Shaping a minibinder against a Roadblock/LAMTOR2 domain protein

The surface that our binder covered ran from a largely hydrophobic helix, through a loop, to the edge of a beta strand. It belonged to a Roadblock/LAMTOR2 domain-containing protein from Verrucomicrobiota, and the 91-residue binder met it with helices and strands of its own. All the structures here were modelled, so please take every effect on binding as a prediction rather than a measurement.

The target sequence: MFENIELSELEERGFIGAIACSSNGTVIESTSDDLEVFGSVLSYISQVADMIGEPFGMDSIEEVHLESANTKAVCIPQEEECLGMLCHSRANVDEILGELLT

The starting binder: EEKLLAKFKKAFKKLAEANGVKDDEKIVDYLIKLVELAFFLAEALGFKDSNDEIFFYFTYKGKKRFRIYFDFKNDQIYIRLKTSKDDIDKQ

Predicted structure:
């Protein structure tokens, strides 16, 4: 997933790191060992988001964003894995995610 | 943190009632876990360096959004349900 991507170019655009984990928290691919804690909760984040949205008539969760003034964390559930990304707040999340997912 | 959780429960319960949501105790348990997760991730990922403001937003299929804004500095929580009619859940 990440192997054909020049990470230094993405880092200039605000990318910090990305991780893909299975539903049970097993790391599939990661740009850094520092992301294991974030990766371990991706499935849990997705589950909580689904449970919160269900009573309000929401369909399946597509993206969860955790944002502070300087940093964004993004969780994107996929069919058999969950993708997590960490970036600076100035980053174009959709653009970077598009490059990671190609 | 305990005061913030109490305010969160109250705000969410009002939003749930406004949208006709029933049996909200189970959902409150998940929201407590979300608050705990927010604190855990804020510390682990360094979000708190920027003055104690964190928000989640959830984008569901159909571009519907559920936003939760934590203002830890002022001990406030804001919850909004955003649809194609943006004012449904304004508090």
């Amino acid at each position: 997933m990440f192997e054909n991507i020049e990470l230094s170019e993405l880092e200039e655009r605000g990318f910090i790191g990305a991780i893909a984990c299975s539903s049970n928290g097993t790391v599939i691919e990661s740009t850094s060992d520092d992301l294991e804690v974030f990766g371990s909760v991706l499935s849990y984040i997705s589950q909580v988001a689904d449970m919160i949205g269900e009573p309000f008539g929401m369909d399946s969760i597509e993206e969860v964003h955790l944002e502070s003034a300087n940093t964004k964390a993004v969780c994107i559930p996929q069919e058999e894995e969950c993708l997590g990304m960490l970036c600076h707040s100035r980053a174009n999340v959709d653009e970077i995610l598009g490059e990671l997912l190609t | 943190e305990e005061k913030l959780l109490a305010k969160f429960k109250k705000a969410f319960k009002k939003l749930a009632e406004a949208n006709g949501v029933k049996d909200d105790e189970k959902i409150v348990d998940y929201l407590i876990k979300l608050v705990e997760l927010a604190f855990f991730l804020a510390e682990a990922l360094g979000f708190k360096d920027s003055n104690d403001e964190i928000f989640f937003y959830f984008t569901y299929k159909g571009k519907k959004r559920f936003r939760i804004y934590f203002d830890f500095k002022n001990d406030q929580i804001y919850i909004r349900l955003k649809t194609s009619k943006d004012d449904i859940d304004k508090q």

A script chose the replacements and built each variant on the best design so far, which I will call the parent sequence.

We began with I27M, L31I and F56H. On the binder's second helix, Ile27 had touched target Pro55 and Leu31 target Ile52, while Phe56 on its first strand lay against target Val64 and Leu66. The computed verdict was detrimental. No reliable pose emerged, perhaps partly because polar histidine suited that greasy patch poorly.

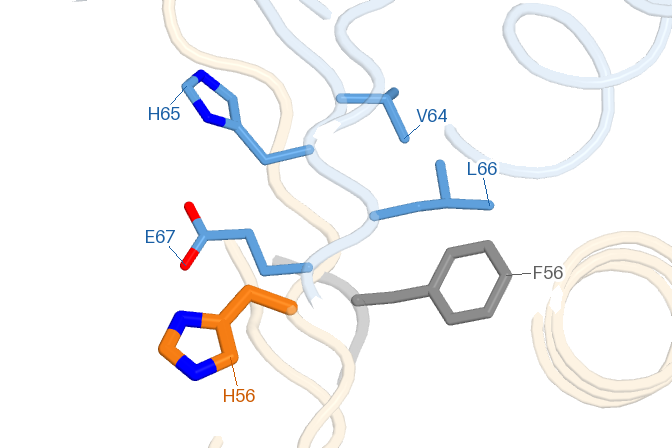
F56H laid onto the parent's pose, with the old side chain gray, the new one orange, and target Val64, His65, Leu66 and Glu67 blue. These views use one predicted model apiece and draw its polar contacts as dashes; the description keeps to bonds found in a majority of the models.

Next came L45E, F58T and K61A. Binder Leu45 had touched target Phe38 and Leu86, Phe58 had covered target Ala49, Ile52, Ile61 and Val64, and Lys61 had lain by target Asp59 and Glu62. The predicted effect on binding, judged against the parent sequence, was a reduction. The binder could not be placed with confidence, plausibly because charged and polar groups had replaced hydrophobic contacts.

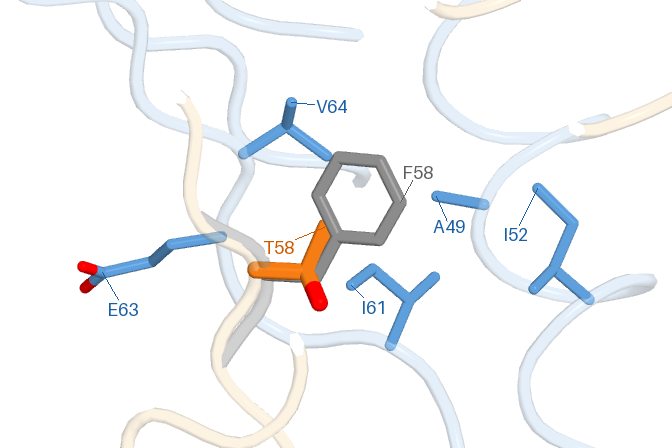
F58T near target Ala49, Ile52, Ile61 and Val64.

T59I and Y60L changed the first strand. Binder Thr59 had paired with the backbone of target Glu62 and Glu63, and Tyr60 had hydrogen-bonded to that of target Ala49 and Gly53. No effect on affinity was expected. Ile59 added packing against target Glu63 and His65, possibly offsetting the hydrogen bonds that leucine could not supply.

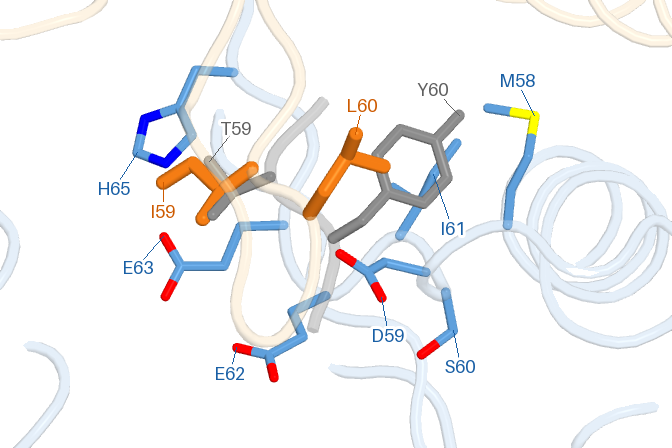
Y60L and T59I beside target Asp59, Ile61, Glu63 and His65.

Y57S and Y60M removed that same tyrosine along with binder Tyr57, which had hydrogen-bonded to target His65 and Glu67. Grafting them onto the parent sequence left its modelled grip about the same. Ser57 kept the backbone pairing and Met60 touched target Met58, Asp59 and Ile61, suggesting that neither tyrosine was essential.

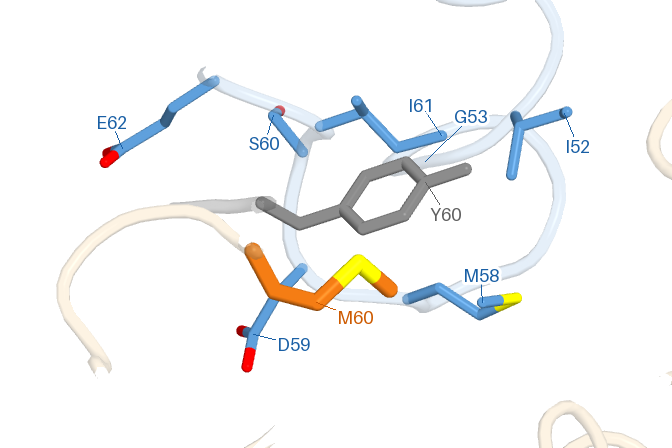
Y60M beside target Met58, Asp59 and Ile61.

Another variant combined F12H, L15T and K61V. Phe12 and Leu15, on the binder's first helix, had rested on target Phe56, and Lys61 had paired with the backbone of target Ser60. Versus the parent sequence, this was predicted to be the weaker binder. Those contacts disappeared and the pose shifted, perhaps because polar side chains made a poor cradle for the target's aromatic ring.

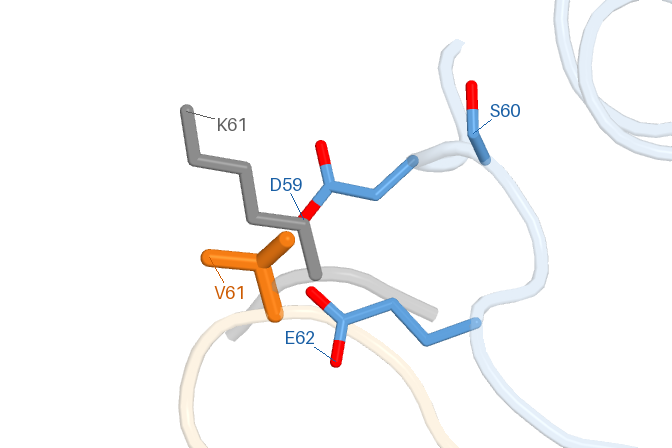
K61V near target Asp59, Ser60 and Glu62.

Y57L, F58T and T59I changed consecutive strand positions. Binder Tyr57 had paired with target His65, Phe58 had covered the patch around target Ile52, and Thr59 had paired with target Glu62 and Glu63. The prediction came out beneficial, and this variant became the parent sequence.

Look at the new partners. Binder Phe56 now paired with target Glu67, Thr58 with target His65, and Tyr60 with target Glu62, so the strand had slipped by one residue. Leu57 met target Leu66, and Ile59 covered target Ala49, Ile52, Met58 and Ile61. Side chains alternate between the faces of a strand, and the new hydrophobic, polar, hydrophobic pattern probably favored this register. That could explain why F58T and T59I had brought no gain in their earlier combinations.

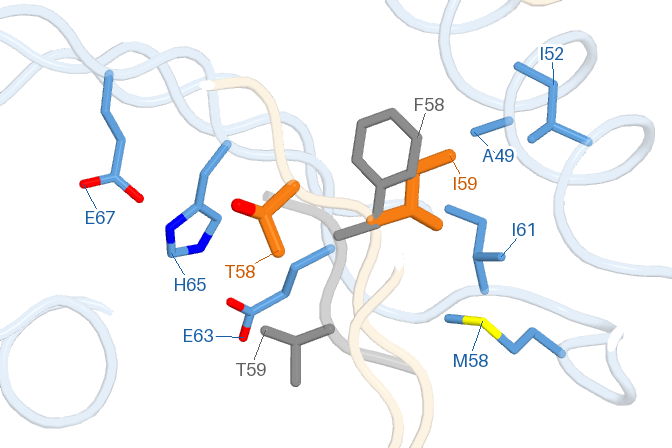
T59I and F58T, with the old binder laid onto the new pose, near target Ile52, Ile61 and His65.

Then came L45I, F47L and L57F. Binder Leu45 had touched target Phe38, the loop residue Phe47 target Thr71, Lys72 and Leu86, and Leu57 target Leu66. Against the new parent sequence, the computed effect on binding was a reduction. All the new side chains still reached the target, so the contacts did not explain the loss.

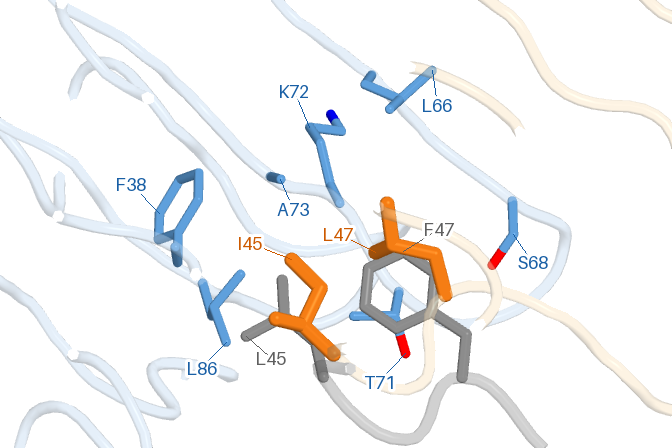
F47L and L45I near target Phe38, Leu66, Thr71 and Leu86.

F47M and Y60L replaced the same loop phenylalanine and binder Tyr60, which now lay on target Glu63 and His65. The expected effect on affinity was negligible. Met47 settled against target Leu66 and Thr71 through Ala73, and Leu60 kept the tyrosine's contacts, so both rings appeared replaceable.

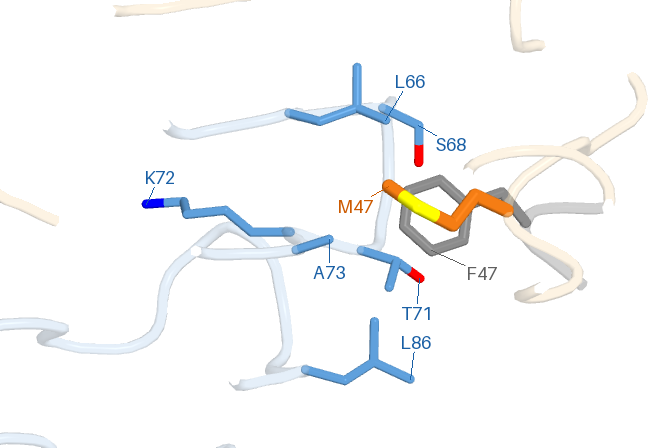
F47M beside target Leu66, Thr71, Lys72 and Ala73.

F55A and K64R followed. Binder Phe55 had touched target Ser68, while Lys64, on the second strand, had touched target Met58 and bonded to the backbone of target Phe56. Adding these replacements left the predicted grip essentially unchanged. Arginine reproduced the lysine's contacts, and Ala55 paired with target Glu67 through its backbone, which presumably needed no large side chain.

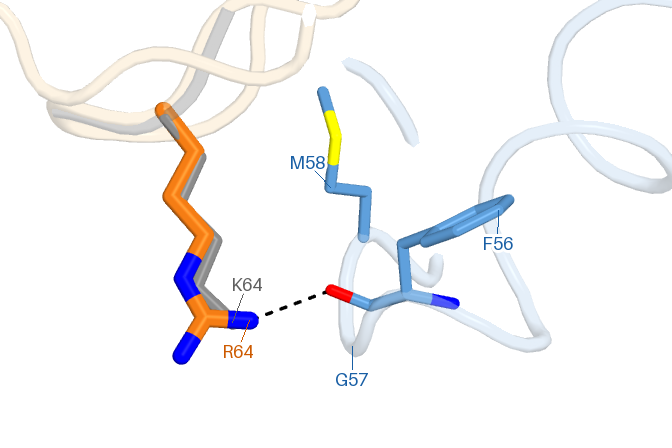
K64R near target Phe56, Gly57 and Met58.

F56V and Y60K altered binder residues that had rested on target Glu67 and on target Glu63 and His65, respectively. The variant was modelled as about equal to the parent sequence. Backbone pairing survived, and Lys60 formed salt bridges with target Glu63 and Asp94. Exposed salt bridges often add little, and packing lost elsewhere may have cancelled any benefit.

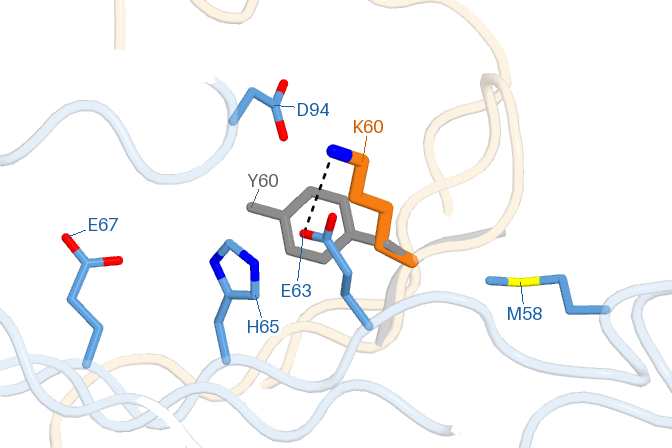
Y60K with target Glu63, His65 and Asp94.

The next variant carried F12R, F56H and I59Q. Binder Phe12 had touched target Phe56, binder Phe56 had paired with target Glu67, and Ile59 had covered the patch around target Ile52. The computed verdict was severely detrimental. No dependable pose remained. Putting arginine and glutamine against hydrophobic surfaces was a likely cause, though the individual effects could not be separated.

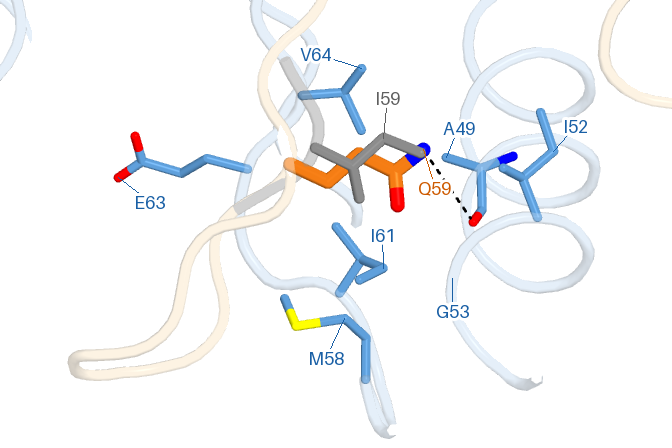
I59Q near target Ala49, Ile52, Met58 and Ile61.

L41V and I59V shortened that isoleucine and binder Leu41, which had touched target Phe38 and Val41. Judged against the parent sequence, the predicted effect was neutral. Binder Val41 reached target Phe38 and Leu66, and Val59 reached target Ala49, Ile61 and Val64. Smaller side chains seemed acceptable here when they stayed hydrophobic.

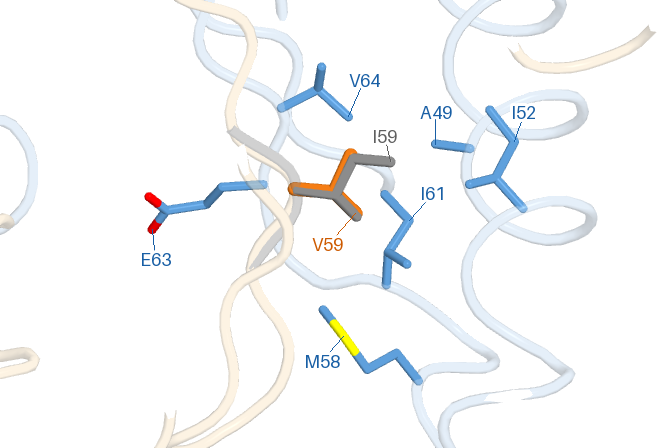
I59V beside target Ala49, Ile61 and Val64.

With L37A and F66L, we trimmed the second helix and second strand. Binder Leu37 had touched target Val41, Tyr44 and Ile45, and Phe66 had touched target Ile52, Phe56 and Met58. The expected effect on affinity was beneficial, and both replacements entered the parent sequence. Ala37 retained target Tyr44 and Ile45, binder Leu66 retained target Met58, and binder Leu34, Phe40 and Leu45 gained contacts. Less bulk may have let the helix settle more snugly.

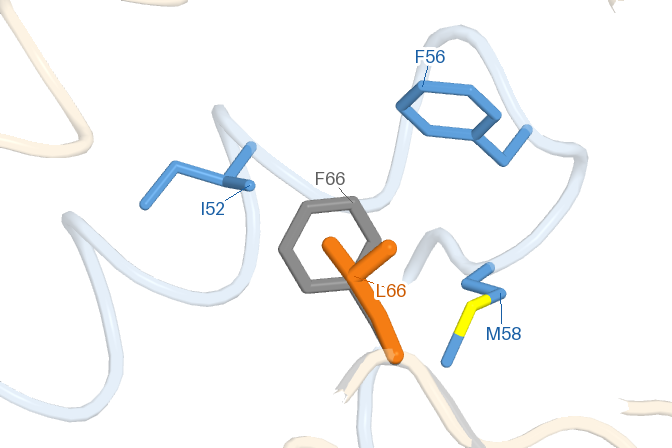
F66L near target Ile52, Phe56 and Met58.

Y30L arrived together with F56T. Binder Tyr30 had lain on target Val48, Met51 and Ile52, and binder Phe56 on target Glu67. Grafting the pair onto the parent sequence loosened its predicted grip. Leu30 kept the same partners, while Thr56 kept only the backbone bond. The smaller side chains may have covered less surface, but the contacts gave no clear explanation.

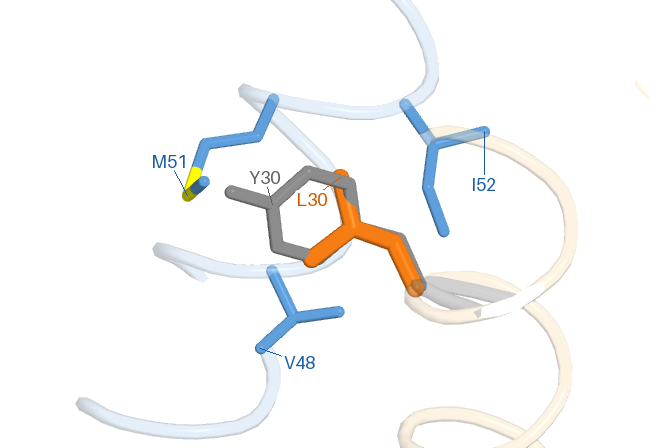
Y30L against target Val48, Met51 and Ile52.

Then we had F12L, F47W and K61Q. Binder Phe12 had touched target Phe56, Phe47 target Ser68, Thr71 and Leu86, and Lys61 had bonded to the backbone of target Asp59 and Ser60. This variant was predicted to bind more weakly than the parent sequence. Trp47 made broad contact, but Leu12 lost steady hold of the target and Gln61 lacked the lysine's hydrogen bonds. Either loss could have mattered.

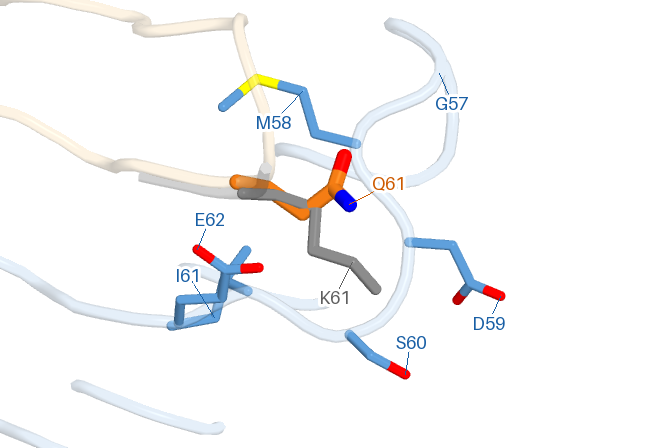
K61Q beside target Met58, Asp59, Ser60 and Ile61.

L41F and L57T changed binder Leu41, which had touched target Phe38 and Val41, and Leu57, which had only grazed target Val64 through Leu66. The prediction was strongly detrimental. Phe41 reached additional residues, but Thr57 paired with target His65, as in the original register, and binder Ile27 and Leu31 lost target Ile52. The polar threonine may have let the strand slip back, or the bulky ring may have displaced the helix.

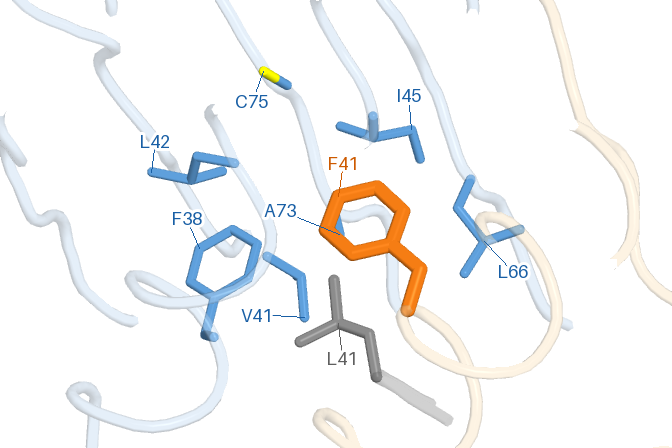
L41F among target Phe38, Val41, Ile45 and Leu66.

F12Y was combined with F56T. Binder Phe12 had rested on target Phe56, and binder Phe56 on target Glu67. The computed effect on binding was an improvement over the parent sequence, and both were kept. Tyr12 preserved the aromatic contact, Thr56 preserved the backbone bond, and binder Phe55 gained packing on target Glu67. Since F56T had fared worse alongside Y30L, tyrosine at binder position 12, 30 or both probably made the difference.

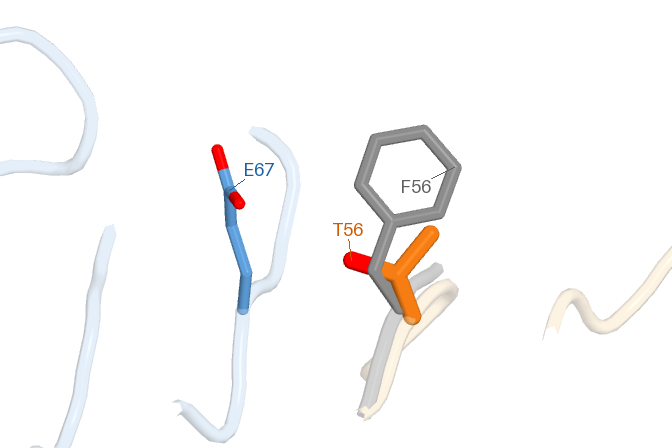
F56T beside target Glu67.

That variant was the best overall, predicted to bind far better than the start and with a confidently modelled interface. It carried F12Y, L37A, F56T, Y57L, F58T, T59I and F66L.

The final sequence: EEKLLAKFKKAYKKLAEANGVKDDEKIVDYLIKLVEAAFFLAEALGFKDSNDEIFTLTIYKGKKRLRIYFDFKNDQIYIRLKTSKDDIDKQ

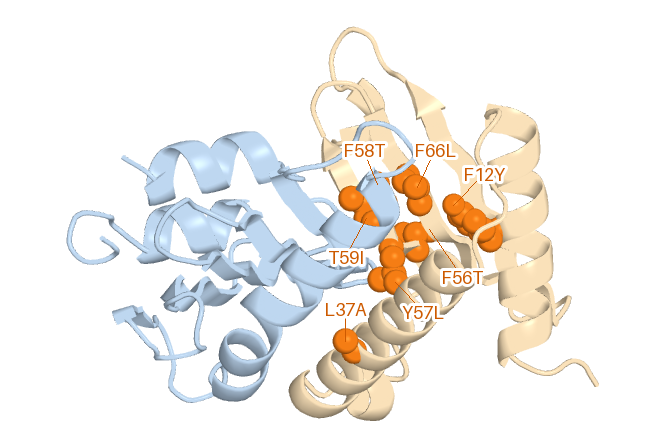
The final complex, with the target pale blue, the binder pale orange, and side chains changed from the start as orange spheres.

So what did this target want? Replacements always came in groups, so the lessons for single positions remained inferences. The predictions favored a binder strand paired along target Glu62 to Glu67, with leucine at binder position 57, threonine at 58, and isoleucine or valine at 59 for the patch around target Ala49 and Ile61. In that register, binder positions 55, 56 and 60 worked largely through their backbones and accepted varied side chains.

They also favored phenylalanine or tyrosine at binder position 12 against target Phe56, and lysine at 61 for the target's loop backbone. Along the target's helix, they preferred a binder with tyrosine at 30, a small residue at 37, and aliphatic side chains at 41 and 45. The things to avoid were polar or charged groups on the hydrophobic contacts, and extra aromatic bulk at binder positions 41, 47 and 57, where wider contact accompanied weaker predicted binding.